The target was the bacterial large ribosomal subunit protein bL17.

Target sequence: MRHQKKKVTLDRKKAPREALLKNLTASVILYEKVKTTRAKAKAVQPLVEKMITLGKKGTLTARRELLSFLPTENPVKKIMEDLGKRYAGRTGGYTRIIKLGTRQGDAAEMVTIELV

Starting antibody Fv, numbered sequentially along each chain: VH: EVQLVESGGGLVQPGGSLRLSCAASGFTFSDYKMNWVRQAPGKGLEWVGEIRNVDKVTTTHYAESVKGRFTISRDDSKNSLYLQMNSLKTEDTAVYYCARGPRYGPSFNSEENAFDPWGQGTTVTVSS VL: DIVMTQTPLSLSVTPGQPASISCKSSQSFDYPGGPIQVNWVLQKPGQSPQRLIYEASNRDSGVPDRFSGSGSGTDFTLKISRVEAEDVGVYYCMQNVFLPTFGQGTKLEIK

The two are predicted to dock like this:
Amino acid sequence: MRHQKKKVTLDRKKAPREALLKNLTASVILYEKVKTTRAKAKAVQPLVEKMITLGKKGTLTARRELLSFLPTENPVKKIMEDLGKRYAGRTGGYTRIIKLGTRQGDAAEMVTIELV
Amino acid sequence: EVQLVESGGGLVQPGGSLRLSCAASGFTFSDYKMNWVRQAPGKGLEWVGEIRNVDKVTTTHYAESVKGRFTISRDDSKNSLYLQMNSLKTEDTAVYYCARGPRYGPSFNSEENAFDPWGQGTTVTVSS
Amino acid sequence: DIVMTQTPLSLSVTPGQPASISCKSSQSFDYPGGPIQVNWVLQKPGQSPQRLIYEASNRDSGVPDRFSGSGSGTDFTLKISRVEAEDVGVYYCMQNVFLPTFGQGTKLEIK
Repeated sequence: MRHQKKKVTLDRKKAPREALLKNLTASVILYEKVKTTRAKAKAVQPLVEKMITLGKKGTLTARRELLSFLPTENPVKKIMEDLGKRYAGRTGGYTRIIKLGTRQGDAAEMVTIELV
Repeated sequence: EVQLVESGGGLVQPGGSLRLSCAASGFTFSDYKMNWVRQAPGKGLEWVGEIRNVDKVTTTHYAESVKGRFTISRDDSKNSLYLQMNSLKTEDTAVYYCARGPRYGPSFNSEENAFDPWGQGTTVTVSS
Repeated sequence: DIVMTQTPLSLSVTPGQPASISCKSSQSFDYPGGPIQVNWVLQKPGQSPQRLIYEASNRDSGVPDRFSGSGSGTDFTLKISRVEAEDVGVYYCMQNVFLPTFGQGTKLEIK
């Protein structure tokens, strides 16, 4: 068992961090406004913008790329059927990050990330 | 205290036009997506369309049944939502409601998610 | 379009008895671990609609605790533990993950 896990460099595994980012990306797309830490928002912001850029292309190749990244079909449908059209006249800047202040207890800097 | 009040309903002939208004009070109107929903006599609720205006981007969406004939606009300085209805058909006969949609901006409150509150409605009758 | 299908379309209930309304969506629109944007709306006779439940299970302010919502995936339920005369009206489920759509409505009457 440990020997098989040492072959992780040969067989690519999805990391828990990658799943977190994919899920958070889907949340921003579906709910259009998400509260999270600043660090997580900064990490997902370029991913959300890339997904919307793919939706603007509207091609079958773009749809396949969205399906390969996002965890479920619903955010893909929303990108292809709504967000691509919504931002057709805009060249980037589809999201914004707004400071909410620090969380009590652990002092994490909290923000919203939302669609423009 | 939060209120939505529709006005502008009436009797109109098929092919005619009508403009509805929705006056908002008691909340920061510019922070919210706004919706029109209608209810034909004896029927259920039907979403008509939505409008949002965020960071100078105005986005509208319409139900297929009204696309190309209805236009939603808003004036955030007057806390007002509008529905311009053109090429009216008898099947457009309904009570029209405005409803507050999700909030955007520097606030997060899941209770402000969608479709609360609703206005009292204004009646549109399309008949020869 | 996402179709929201309610069953039953009509209920006749003796006061004090429970009631249950099912709402099924034509597609799942959950994401793992996130809020479910399904709402329940009541239209009492002669009144405009009012929201009862948001995000599948949260009661709005002023809604009695005899109302409860549940569900995930494609299956959602509104329950009234003890029906009262004031609960008469038409109940709609709706979603707003995509362009908003409503169920057909369930008319609740008192026997």

All structures and outcomes here were predicted by a structural model and have not been verified by experiment.

The first mutant, heavy V57Y in CDR-H2 with light G34I in CDR-L1, ranked worse than the starting design. Heavy V57 had packed against target R90, and light G34 had only grazed target Y31. Both mutations added bulk, but the mutant could not be placed reliably on the target, and neither could be blamed alone.

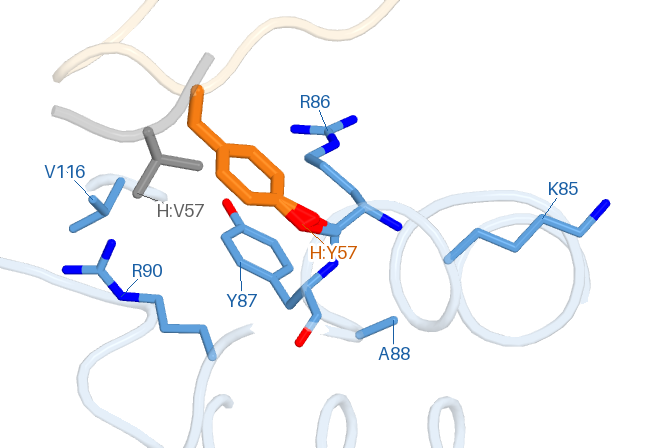
Heavy V57Y near target R86, R90 and V116, with the old side chain in gray, the new one in orange and target residues in blue. The close-ups each come from a single predicted structure, whose polar contacts are dashed; a bond that most other predictions lack is treated as absent in the text.

Light V97E, in CDR-L3, was predicted to be deleterious. The valine had made marginal contact with target L30 and K78, and the mutant had no dependable binding mode. A carboxylate beside the leucine may have cost more than the nearby lysine could repay.

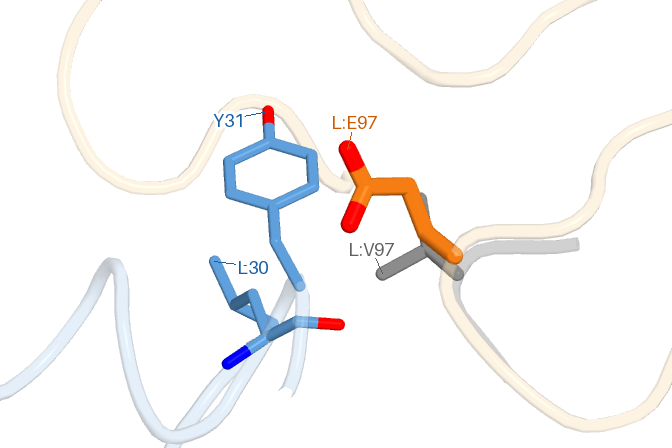
Light V97E, overlaid on the earlier design's pose, with target L30 and Y31.

Heavy T59D, in CDR-H2, reduced predicted binding. The threonine had rested against target R86, so a salt bridge might have seemed possible, but the modelled complex became uncertain. Repulsion from nearby target D82 was one possible cause.

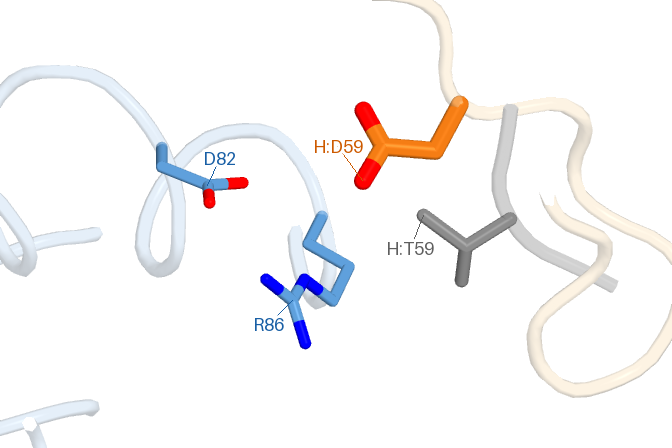
Heavy T59D with target D82 and R86.

Light F29L and P32E, both in CDR-L1, together ranked worse. Light F29 had no consistent target contact, while light P32 had brushed target N23. With no trustworthy structure for the mutant, the contacts did not explain the loss.

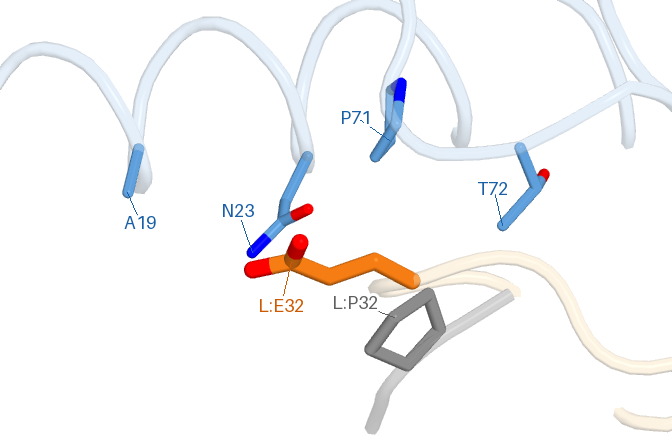
Light P32E, overlaid on the earlier design's pose, with target A19, N23, P71 and T72.

With heavy F108Y, in CDR-H3, predicted binding was reduced. The phenylalanine had lain against the target strand formed by K33, V34 and K35. Tyrosine added only a hydroxyl, yet the antibody's placement became doubtful, suggesting that this site had little room for an extra polar group.

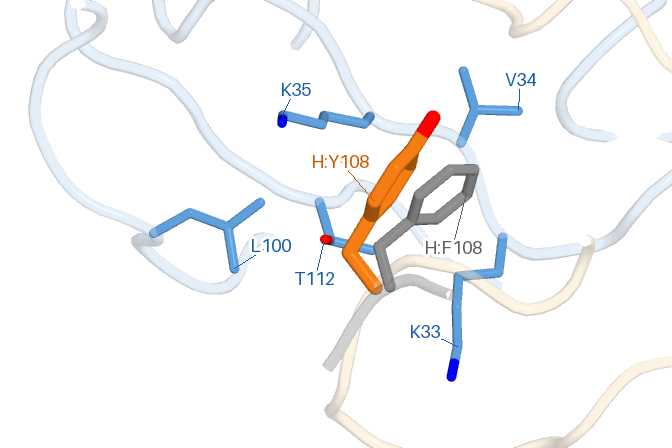
Heavy F108Y with target K33, V34, K35, L100 and T112.

Heavy R52E, in CDR-H2, was predicted to be deleterious. The arginine had sat close to the like charge of target R86, but had also hydrogen-bonded to the backbone of target L115 and V116. Reversing the charge gave no well-defined complex, perhaps because glutamate could not donate those bonds.

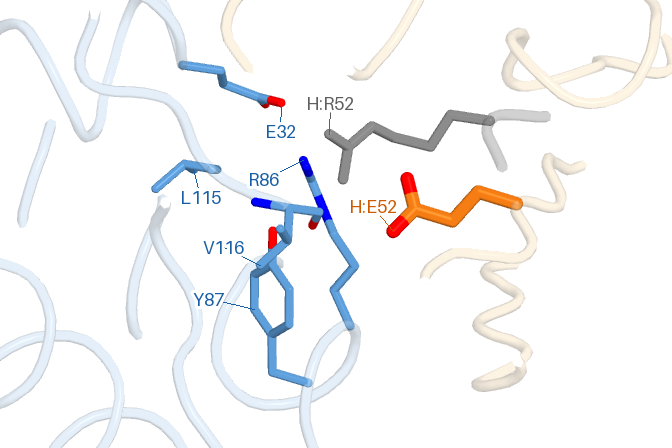
Heavy R52E with target E32, R86, L115 and V116.

The mutant combining heavy R52Q in CDR-H2 and heavy R103Y in CDR-H3 ranked worse. It removed two positive charges, one beside target R86 and one in faint contact with target K33. Glutamine may have been too short to keep the backbone bonds of heavy R52, but the pose was unreliable and the two effects could not be separated.

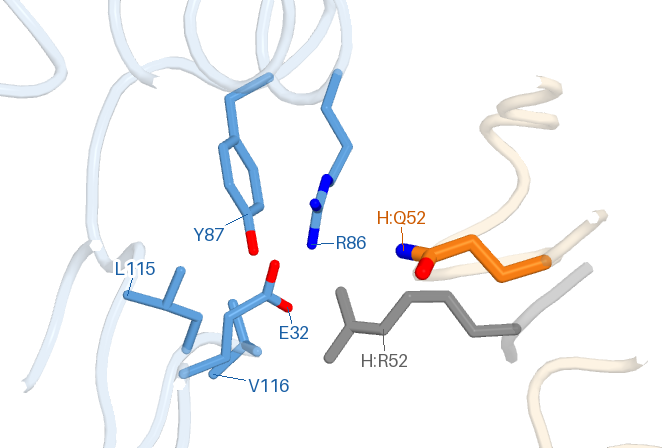
Heavy R52Q with target E32, R86, L115 and V116.

Light P32D, in CDR-L1, reduced predicted binding, so the starting sequence remained the working design. The proline had only just reached target N23, and the mutant found no convincing position. Both mutants with an acid here had fared poorly, which suggested that the loop benefited from proline's rigidity or its lack of charge.

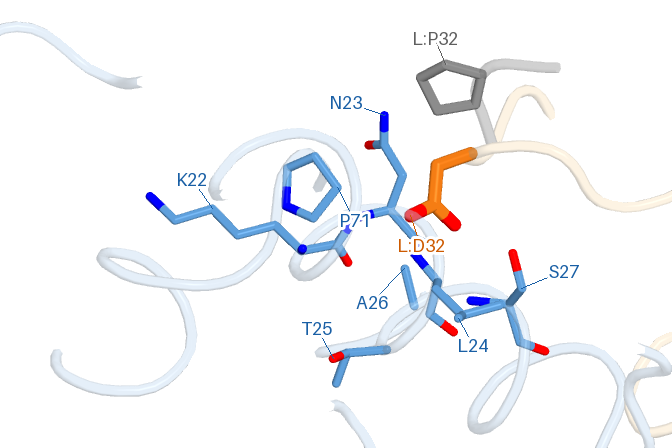
Light P32D, overlaid on the earlier design's pose, with target N23, L24 and S27.

Light F98W, in CDR-L3, greatly improved predicted binding and entered the working design. The phenylalanine had packed against target N74 alone. Tryptophan lay along the target helix at K77, K78, E81 and D82, hydrogen-bonded to D82 and made a backbone hydrogen bond to N74. Its larger ring probably suited the aliphatic stems of these charged residues while also offering an NH donor.

The antibody shifted as well. Light Y31 gained a hydrogen bond to target T72, and light G33 paired its backbone with that of target K35. Heavy R52 traded its bonds to target L115 and V116 for packing against target R86, and heavy V54 left target V116.

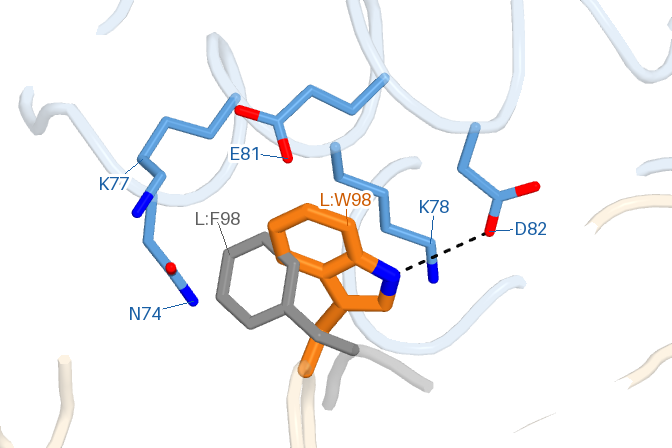
Light F98W with target N74, K77, K78, E81 and D82.

Heavy T59A, in CDR-H2, ranked worse than the new working design. The threonine had lightly touched target D82 and R86, whereas alanine kept no lasting contact. Since aspartate had also been unfavorable, threonine's size and neutral hydroxyl may both have suited this spot.

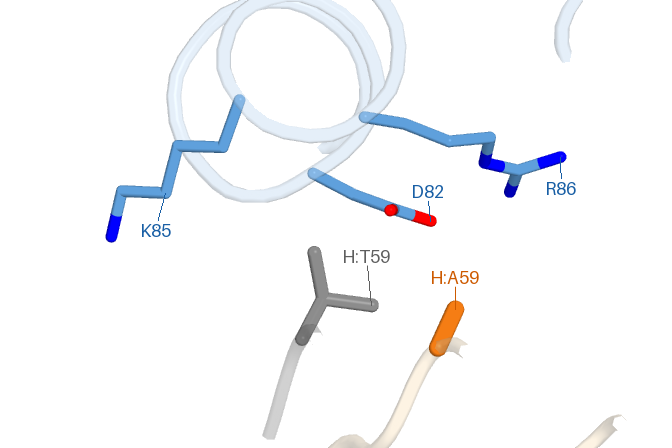
Heavy T59A with target D82, K85 and R86.

Heavy Y104L in CDR-H3 with light Y31S in CDR-L1 was predicted to be strongly deleterious. Heavy position 104 had no stable target contact before or after. Light Y31, however, had packed against target A26, S27, L30 and Y31 and hydrogen-bonded to target T72, and serine retained only the contact with target Y31. Light P32 also lost its packing on target N23 and its backbone bond to target S27, and light W98 lost its bond to target N74. Removing the ring from the helix face was the likelier cause, though it was not tested alone.

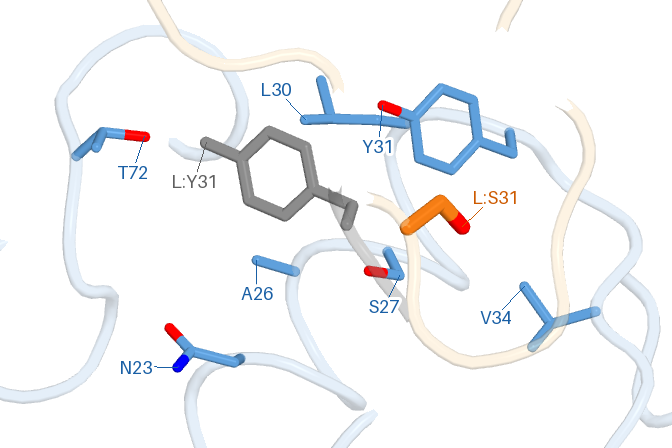
Light Y31S with target A26, S27, L30, Y31 and T72.

Light F29L, in CDR-L1, left predicted binding essentially unchanged and was not kept. Either side chain merely skimmed target Y31. The bond from light Y31 to target T72 and the packing of light W98 on target D82 disappeared without evident cost. This pointed to light P32E as the liability in the earlier pair, although the background had since changed.

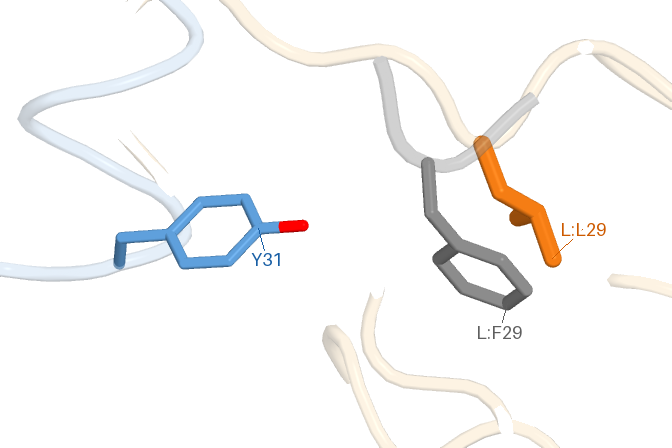
Light F29L with target Y31.

Light G33V, in CDR-L1, ranked worse. Valine gained packing against target L24 and V34 but gave up glycine's backbone pairing with target K35. The backbone bonds from light P32 to target S27 and from light W98 to target N74 were also lost. Glycine probably allowed a loop shape that a branched residue could not easily adopt.

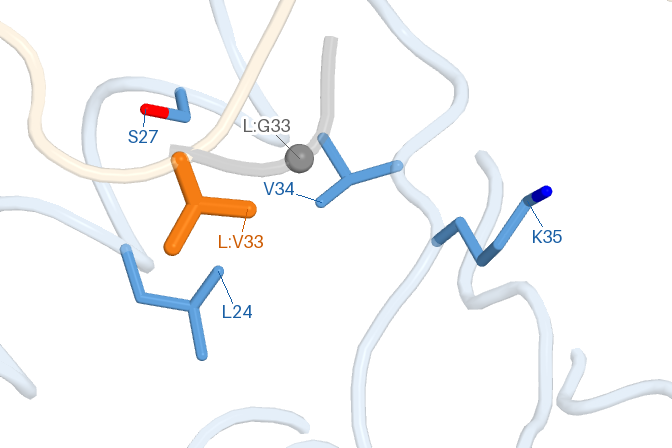
Light G33V with target L24, S27, V34 and K35.

Heavy P106G in CDR-H3 with light G34A in CDR-L1 was predicted to be beneficial, and both joined the working design. Heavy P106 had been at the edge of contact with target K33 and E114, whereas glycine made a backbone hydrogen bond to K33. Light A34 turned a glancing contact with target Y31 into packing. Added backbone freedom, a well-placed methyl group or both could have produced the gain.

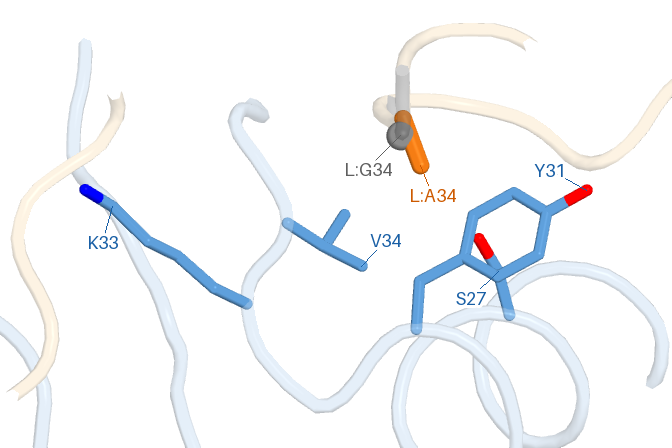
Light G34A with target S27, Y31, K33 and V34.

Light V97Y, in CDR-L3, improved predicted binding and was carried forward. By then the valine packed against target L30 and Y31, while tyrosine packed against L30 only, so its own contacts did not explain the improvement. Elsewhere, heavy H61 gained packing on target E81, heavy S107 a backbone hydrogen bond to target Y31, and light D30 a hydrogen bond to target N23. Heavy V57 and T59 stopped packing on target R86, as did light Y31 on target Y31. The ring may have resettled the interface while giving target L30 a nonpolar partner, which glutamate could not provide.

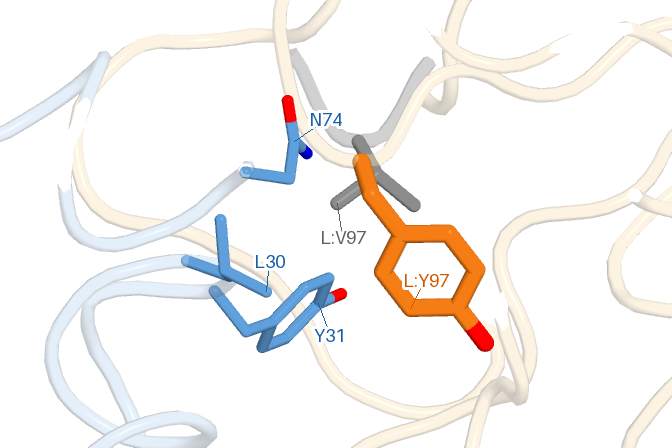
Light V97Y with target L30, Y31 and N74.

The best design overall carried heavy P106G and light G34A, V97Y and F98W. It ranked far better than the start, and its interface was predicted with confidence.

Final sequence: VH: EVQLVESGGGLVQPGGSLRLSCAASGFTFSDYKMNWVRQAPGKGLEWVGEIRNVDKVTTTHYAESVKGRFTISRDDSKNSLYLQMNSLKTEDTAVYYCARGPRYGGSFNSEENAFDPWGQGTTVTVSS VL: DIVMTQTPLSLSVTPGQPASISCKSSQSFDYPGAPIQVNWVLQKPGQSPQRLIYEASNRDSGVPDRFSGSGSGTDFTLKISRVEAEDVGVYYCMQNYWLPTFGQGTKLEIK

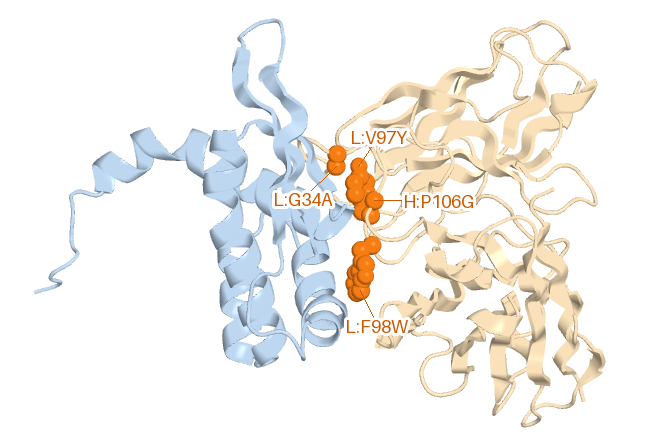
The final complex, with the target in pale blue, the binder in pale orange and side chains that differ from the start as orange spheres.

The predictions favored aromatic side chains at four positions. These were tryptophan at light 98 along the target helix from K77 to D82, tyrosine at light 31 over target A26, S27 and L30, tyrosine at light 97 against target L30, and phenylalanine at heavy 108 on the target strand from K33 to K35. Around these anchors they favored compact loop residues: proline at light 32, glycine at light 33 for backbone pairing with target K35, and, tested only as a pair, alanine at light 34 with glycine at heavy 106. Heavy R52 and T59, near target R86, were best left alone.

The predictions disfavored acids at light 32, light 97, heavy 52 and heavy 59, despite the target's many basic residues. They also argued against a hydroxyl on heavy F108 and valine at light 33. On the weaker evidence of double mutants, a bulky residue at light 34 and a small one at light 31 were also best avoided.